A binder for this site on phosphoribosylglycinamide formyltransferase, from Actinomycetota, faces a mixed chemical problem. The surface is mostly loops, where aromatic rings lie among charged side chains and glycines. Covering it costs the polar groups their water, so the binder must offer both a close fit and suitable hydrogen-bond partners.

Target sequence: MRIGVLASGSGTLLEAILADGIPVEVVITDRPCRAVEVAESAGVEAVVVARDSFGADFDRDGYTDRVVAELRARDVELVVMAGFGTVMPKAAAEFPGRLLNTHPALLPSFKGWHAVREALAARVKVTGCTVHIATEVMDEGPILSQEAVVVEPDDTEDSLHERIKEVERRIYPATIRRFIEGTLP

Starting minibinder, 68 residues: MSKLEKLLNKEFNKFIEEKDGSPSDEELKEFFKEQREKVAETYDLKEVQKILDKIFEINYYFFYYQKH

Predicted complex (target, then binder):
């Protein structure tokens, strides 16, 4: 299965995916960033698809078409979102059942981009990391794996998010592997 | 979109392009300060701040993953 990975920054999740031995065909980023260096150091092609707007006039569908075109040009069959900074709901329709994502909460709880902050504000005792198949609806779709993370009394948003990311770096590569092997329950 | 929002979006896009998509936290703070000062004579600062907050919020993941 030919895999494309989408990243946007430090590339630490991409590093974990590559270290697990998952074959990656291409890494696409929305800006020049460390993830490009991570990909190139591993002998994987990196492609920067830069945005031309950050305001309400951003042509999100046109941008998504550009990213999809780069993936299709390389015969990518599975798309793995590994910290991508540009929201692309329509991408799920282009790769139905074949766009993987993570979320720093126990979906369906705490959807949205402030999930860790909202979990702390709600004073939950347990949150976690979810790996799922993305659909056009944000933070929905089939759940492939989850792992709970205990919230500590003195957690900040940053300390809790970092502990969730430790889980993410372990369960996301494992889930991707099981997905491509057809061994998910 | 208001005239003020179009102006601020245009300046923000130019700023991001100049920084190759990855402005530092200090550069972001300075950019927002400069925009508020530039338009303060003409526009209500509460409306300016509302628009600048919106720009940051709709790009939350873009800035979050720059640092992570």
């Amino acid at each position: 299965m030919r895999i494309g990975v989408l990243a946007s920054g430090s590339g630490t999740l991409l590093e974990a995916i590559l270290a697990d031995g998952i074959p990656v065909e291409v890494v696409i980023t929305d800006r020049p960033c460390r993830a490009v260096e991570v990909a190139e150091s591993a002998g994987v092609e990196a492609v920067v698809v830069a945005r031309d707007s950050f305001g309400a006039d951003f042509d999100r569908d046109g941008y998504t078409d550009r990213v999809v075109a780069e993936l299709r040009a390389r015969d990518v069959e599975l798309v793995v979102m590994a910290g991508f900074g540009t929201v692309m709901p329509k991408a799920a329709a282009e790769f139905p059942g074949r766009l993987l994502n993570t979320h720093p909460a126990l979906l369906p709880s705490f959807k949205g981009w402030h999930a860790v902050r909202e979990a702390l504000a709600a004073r939950v005792k347990v949150t976690g990391c979810t790996v799922h198949i993305a659909t056009e609806v944000m933070d929905e779709g089939p759940i492939l794996s989850q792992e709970a993370v205990v919230v500590e009394p003195d957690d900040t948003e940053d300390s809790l998010h970092e502990r969730i990311k430790e889980v993410e770096r372990r369960i996301y590569p494992a889930t991707i592997r099981r997905f491509i092997e057809g061994t998910l329950p | 979109m208001s005239k003020l929002e179009k102006l601020l979006n245009k300046e923000f896009n130019k700023f991001i392009e100049e920084k190759d998509g990855s402005p530092s936290d200090e550069e972001l703070k300075e950019f927002f300060k400069e925009q508020r000062e530039k338009v303060a004579e003409t526009y209500d600062l509460k409306e300016v701040q509302k628009i600048l907050d919106k720009i940051f919020e709709i790009n939350y993941y873009f800035f979050y993953y720059q640092k992570h």

All structures and binding effects here are computed rather than measured, and they may be mistaken. Each round makes one or more changes to the binder and compares the variant with the parent sequence, the best design up to that point.

## Round 1: a loop aspartate

Q: Would D20G leave predicted binding to the target unaffected?

A: No, predicted binding drops. Binder D20 only grazes target R31 and P32, and glycine keeps just the slight P32 contact. Binder Y61 and F62 gain contacts, but binder G21 and Q66 lose their hydrogen bonds to target R31, and binder E57 loses its bond to target H114. A second consecutive glycine may make the loop too flexible. The change is discarded.

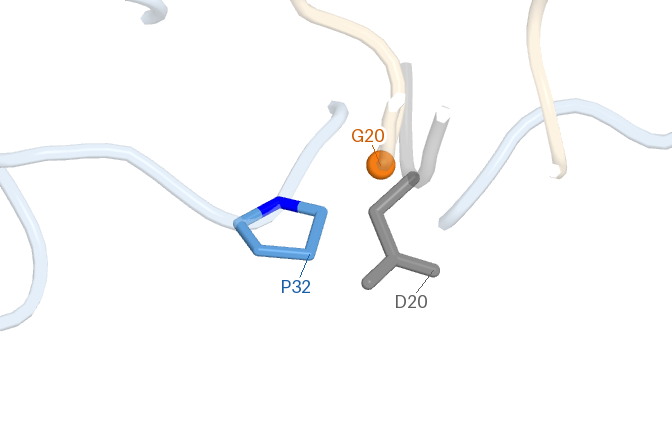
D20G beside target P32, with the old side chain in gray, the new in orange and target residues in blue. Dashes in these pictures mark polar contacts in a single prediction; the description keeps to bonds found in a majority of the models.

## Round 2: an isoleucine in helix 3

Q: Is the I58T variant expected to hold the target more tightly?

A: Seemingly not; its modelled grip loosens. Binder I58 rests against target G55, whereas the smaller, more polar threonine only brushes target F54 and R60. Binder N9 picks up contacts with target G55 and A56, apparently too little to replace the nonpolar cover. I58 stays.

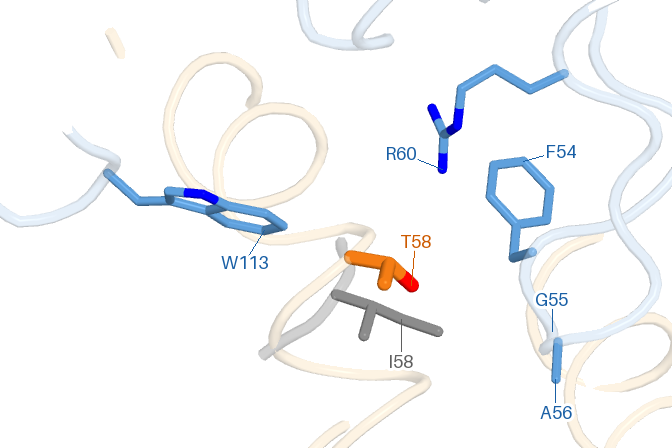
I58T with target F54, G55, A56, R60 and W113.

## Round 3: two glutamines

Q: Is G21Q+F63Q a predicted improvement over the parent sequence?

A: No, it is a large step backward, and the variant cannot be placed reliably on the target. In the parent, the backbone of binder loop residue G21 hydrogen-bonds to target R31, which F63 in helix 3 only skims. Glutamine might disturb the loop or remove support the ring gives the fold. The two effects cannot be separated, and neither change is kept.

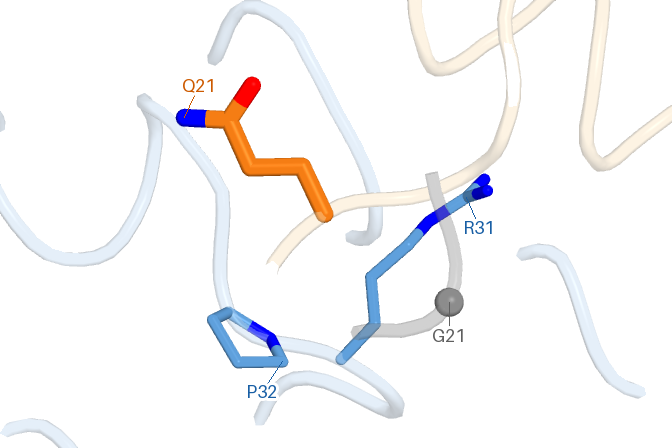
G21Q near target R31 and P32, with the variant laid onto the parent's pose.

## Round 4: the last residue

Q: Statement: H68N would impair predicted recognition of the target. True?

A: Not true; predicted recognition stays about steady. Like histidine, asparagine at the binder's tip hydrogen-bonds to target K165 and, through its backbone, to target S10. Binder Y61 and Y65 gain contacts while binder E57 loses its bond to target H114. Either polar residue seems adequate, and the parent is retained.

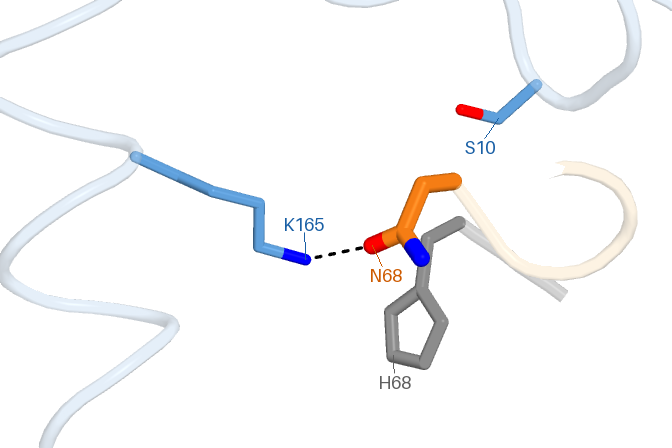
H68N with target S10 and K165.

## Round 5: a charge and a hydroxyl

Q: Is it correct that E57R+Y61F outperforms the parent in predicted binding?

A: Incorrect; it underperforms, with no dependable model of the complex. In helix 3 of the parent, E57 lies against target W113 and H114 and hydrogen-bonds to both, while Y61 contacts target G85 and W113. Arginine reverses the charge and cannot accept those bonds, and phenylalanine lacks the hydroxyl. Either could be responsible, and both are dropped.

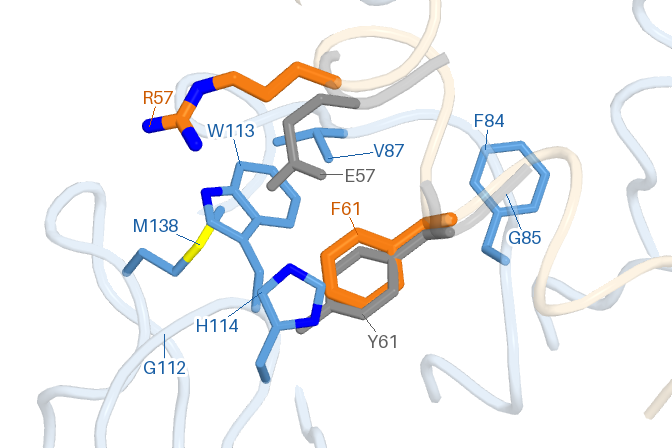
E57R+Y61F with target residues including G85, W113 and H114.

## Round 6: a phenylalanine in helix 3

Q: Is it true that F62M would leave computed binding unaffected?

A: No, computed binding falls sharply, and the variant's placement becomes uncertain. Binder F62 nestles among target D30, R31, F54 and G85, and its backbone hydrogen-bonds to R31 and G85. Methionine is also nonpolar, but its flexible chain probably cannot fill this space or hold the backbone as a flat ring does. F62 remains.

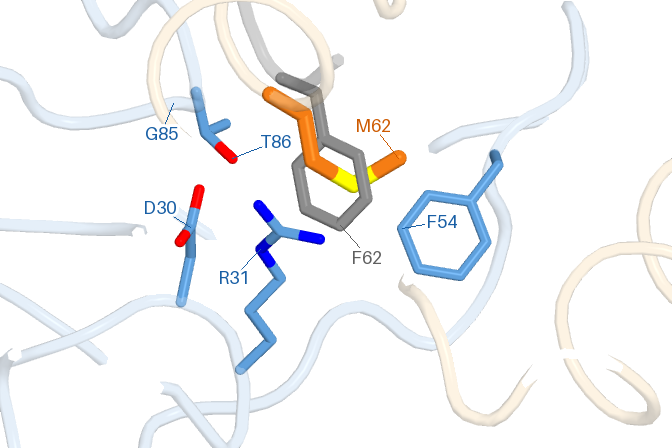
F62M among target D30, R31, F54, G85 and T86.

## Round 7: an isoleucine in helix 1

Q: Does the I16V variant hold on more tightly in the prediction?

A: Seemingly not; its predicted grip weakens, and no trustworthy bound arrangement emerges. Binder I16 leans on target F54. Valine is one carbon shorter and may leave a gap beside that ring, so isoleucine is retained.

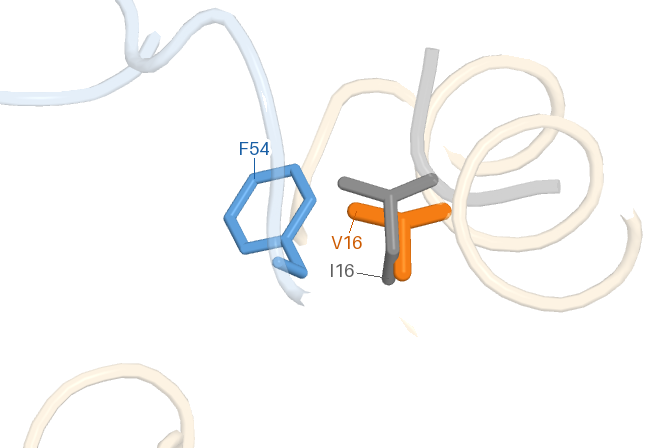
I16V next to target F54.

## Round 8: an asparagine in helix 1

Q: Is N9K expected to improve on the parent sequence?

A: No, it is a major predicted setback, with no clear position on the target. Binder N9 makes only glancing contact with target G55 and A56, so lost contacts hardly explain this. A long, charged side chain may be hard to accommodate beside that loop. The parent stands.

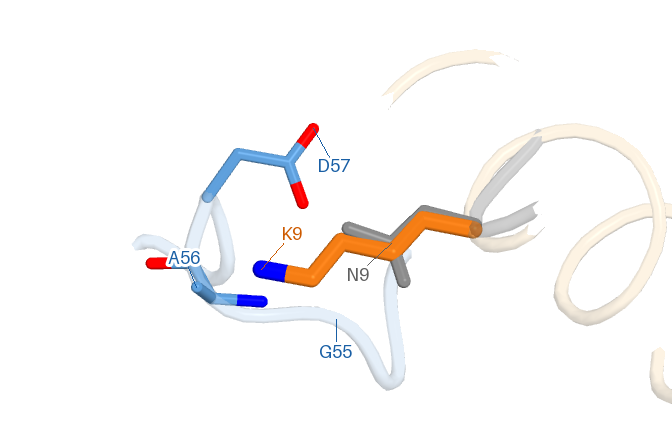
N9K near target G55, A56 and D57, with the variant laid onto the parent's pose.

## Round 9: binder position 55

Q: Statement: I55R would impair modelled recognition. True?

A: True, modelled recognition is severely impaired, and the docking is unreliable. Binder I55, in helix 3, only just reaches target F54. Arginine may put a charge into surroundings that are nonpolar, either at the interface or between the binder's helices. It is not adopted.

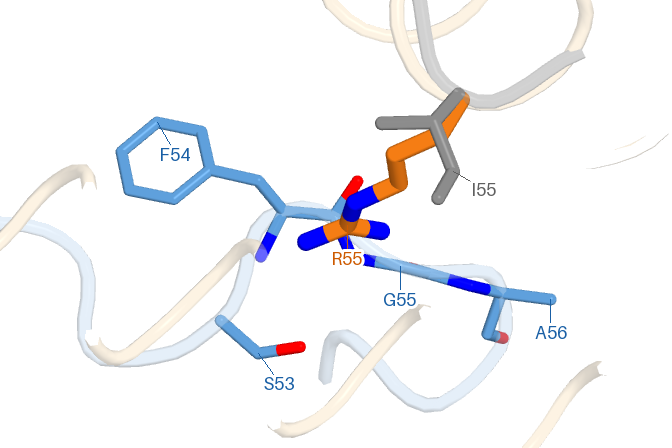
I55R near target S53, F54, G55 and A56, with the variant laid onto the parent's pose.

## Round 10: a glutamate in helix 1

Q: Is it correct to say that E5F is predicted to outperform the parent?

A: Incorrect; it is predicted to underperform. Binder E5 grazes target A56, and phenylalanine makes fuller contact with it, so the contacts do not account for the decline. Perhaps the ring stays largely exposed to water, where glutamate is better suited. E5 stays.

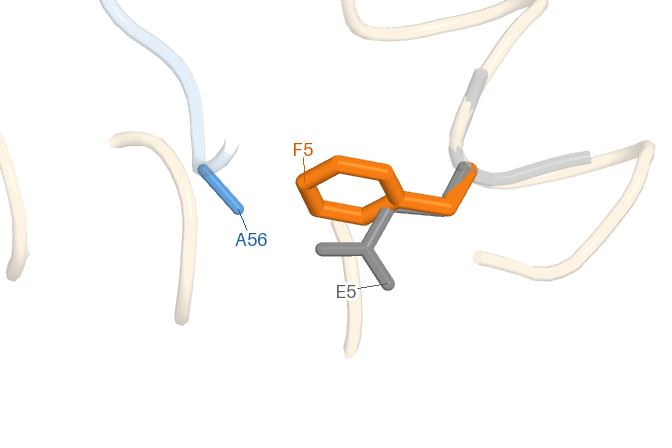
E5F beside target A56.

## Round 11: a tyrosine in helix 3

Q: Would Y65H leave predicted binding unaffected?

A: Yes, the prediction is essentially unaffected. Binder Y65 lies against target G83 and F84. Histidine keeps both contacts and adds target G85, while binder Y61 gains target V87. A smaller flat ring apparently serves as well, but with no clear gain the parent keeps tyrosine.

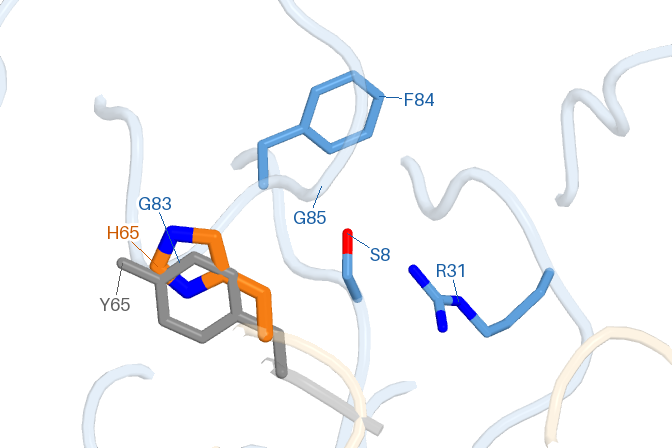
Y65H with target S8, R31, G83, F84 and G85.

## Round 12: binder position 13

Q: Is the N13V variant modelled to grip the target more tightly?

A: Seemingly not; the modelled grip slackens, and the binding geometry is left in doubt. Binder N13, in helix 1, touches target S53 and hydrogen-bonds to the backbone of target F54. Valine's side chain cannot make that bond, which likely explains the loss. N13 is kept.

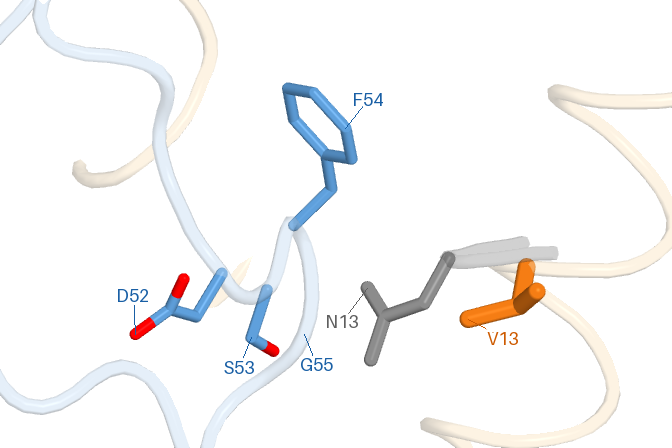
N13V with target D52, S53, F54 and G55.

## Round 13: a loop glycine

Q: Is G21F an improvement over the parent in predicted binding?

A: Yes, a predicted improvement. Binder residue 21 keeps its backbone hydrogen bond to target R31, and the new ring settles against target R31, P32, A50 and F54. It seems to fill a largely nonpolar hollow that glycine leaves empty. Lack of room is therefore an unlikely explanation for round 3. G21F enters the parent sequence.

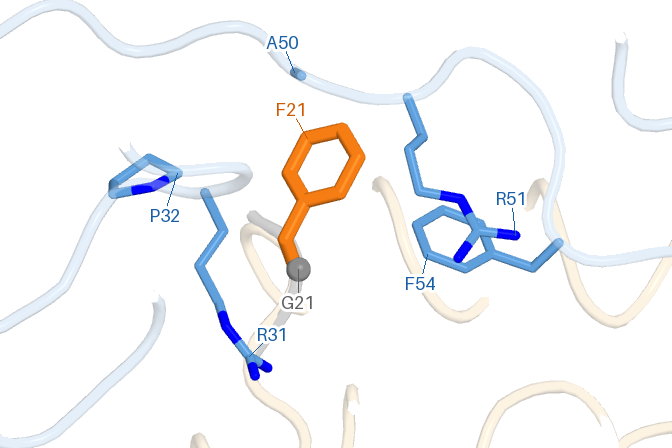
G21F among target R31, P32, A50, R51 and F54.

## Round 14: a glutamine in helix 3

Q: Statement: Q66H would impair computed recognition of the target. True?

A: True, computed recognition suffers. Binder Q66 both touches target R31 and hydrogen-bonds to it, whereas histidine only touches. Binder Y61 also loses a bond that it makes in the current parent to the backbone of target G112. The flexible amide probably meets the arginine better than a rigid ring can, and Q66 stays.

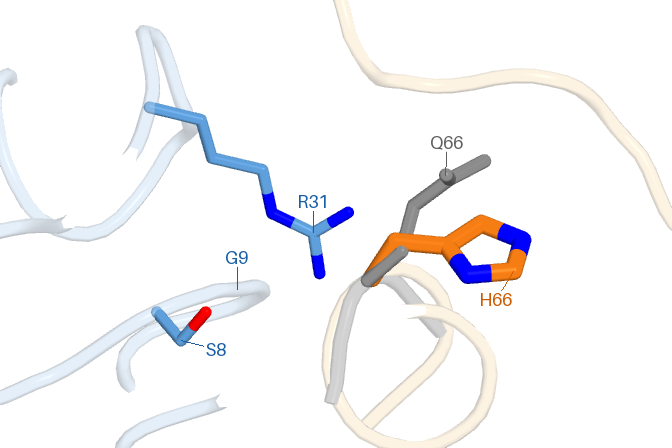
Q66H with target S8, G9 and R31.

## Round 15: returning to position 55

Q: Is it correct that I55F outperforms the parent in the binding prediction?

A: Correct; it is predicted to do better. Where isoleucine hardly reaches target F54, the binder's new ring lies against target G55. Binder N9 gains hydrogen bonds to target D57 and the G55 backbone, and binder Y65 gains contact with target S8. Set beside I55R, this suggests that the position welcomes bulk if it is nonpolar. I55F is carried forward.

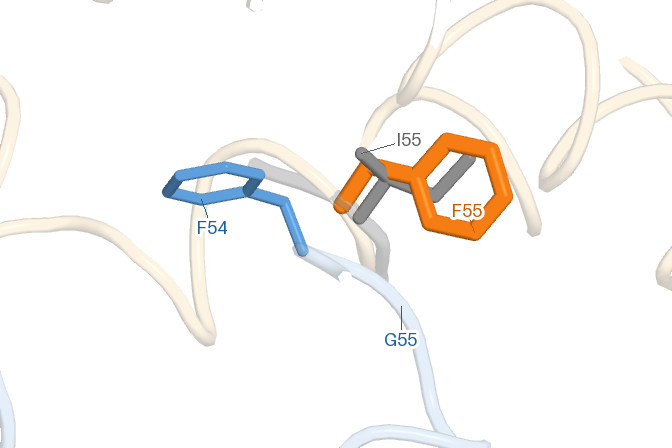
I55F beside target F54 and G55.

## Round 16: the last residue again

Q: Is it true that H68N would leave the current parent's predicted binding unaffected?

A: Yes, predicted binding is again about the same. Here both histidine and asparagine make only the backbone hydrogen bond to target S10, and binder M1 loses its contact with target A56. The parent is unchanged.

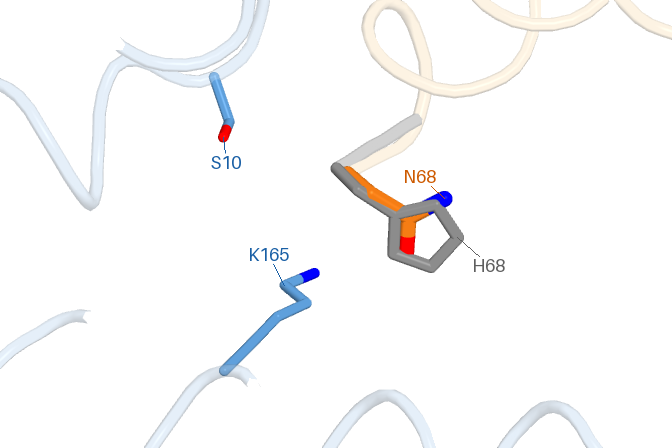
H68N near target S10 and K165.

## Round 17: helix 1 and the tail

Q: Is the N9T+H68N variant expected to hold on more tightly?

A: Seemingly yes; its predicted grip tightens. Binder T9 gives up asparagine's bonds to target G55 and D57, and only skims them and target S53. Binder N68 keeps the bond to target S10 and adds one to target K165. Binder Y61 gains target V87, while binder Y60 loses a bond to target E157 and binder Y65 leaves target S8.

These exchanges do not clearly explain the gain. H68N alone is neutral on this parent, which points to N9T or to the pairing, though N9T is never tried alone. Both changes join the parent sequence.

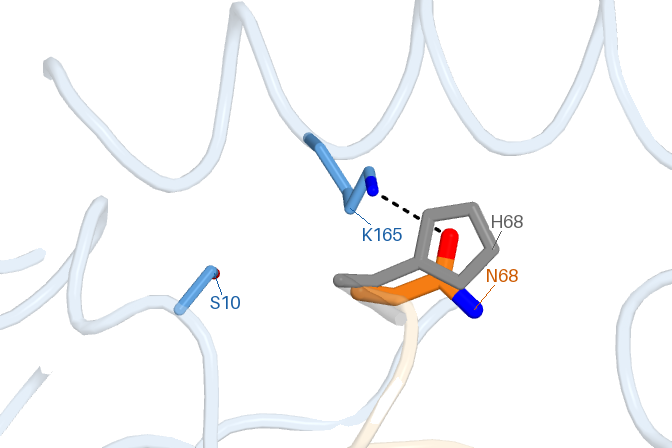
H68N, one change of the pair, with target S10 and K165.

## Round 18: changes on two helices

Q: Is N13Y+I58K a predicted improvement over the parent sequence?

A: No, it is a long step backward, and no credible complex is found. In the parent, binder N13 hydrogen-bonds to target S53 and the F54 backbone, and binder I58 covers target G55. Tyrosine may be too large to make those bonds, and lysine brings charge to a nonpolar contact. The loss cannot be assigned to either, and neither is kept.

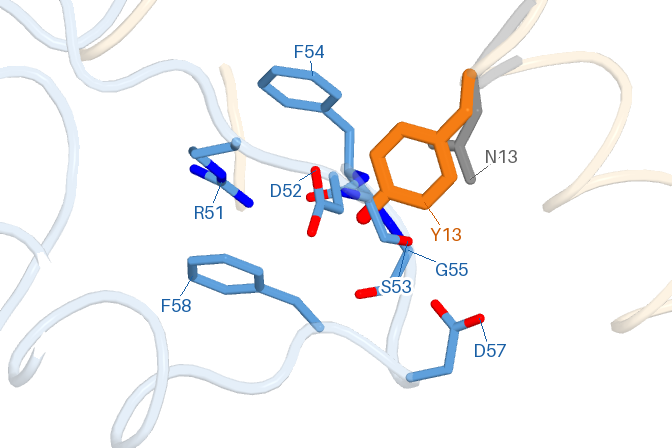
N13Y with target residues including S53, F54 and G55, the variant laid onto the parent's pose.

## What this target wants

The best design is the one from round 17, carrying N9T+G21F+I55F+H68N. It is predicted to bind far better than the start, and its interface is modelled with confidence.

Final sequence: MSKLEKLLTKEFNKFIEEKDFSPSDEELKEFFKEQREKVAETYDLKEVQKILDKFFEINYYFFYYQKN

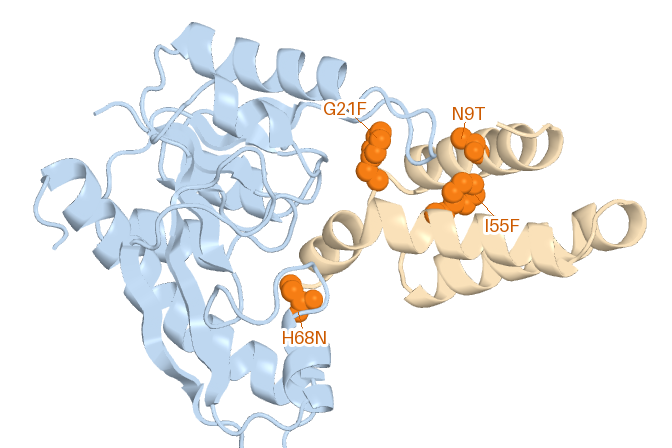
The whole final complex, with the target in pale blue, the binder in pale orange and the side chains that differ from the start as orange spheres.

The predictions favor nonpolar enclosure of target F54 and G55. Binder F12, I16, F21 and F62 surround F54, while binder F55 and I58 cover G55. Rings are preferred at binder positions 21, 55 and 62, and isoleucine over smaller residues at 16 and 58.

They also favor well-placed polar groups: binder N13 for target S53 and the F54 backbone, and binder Q66 for target R31. Binder N59 bonds to target R51 and F54, binder Y60 and Y61 meet target W113, and binder Y64 bonds to target H161, though none of these is changed on its own. Binder position 65 accepts tyrosine or histidine, and 68 histidine or asparagine. Compact threonine suits position 9, at least alongside N68.

The predictions disfavor long, positive side chains at binder positions 9 and 55, glycine at 20, and a phenylalanine at 5 that adds only a peripheral contact. Above all, they argue against trimming the nonpolar cover around target F54 and G55 or giving up the hydrogen bonds to target R31 and the F54 backbone.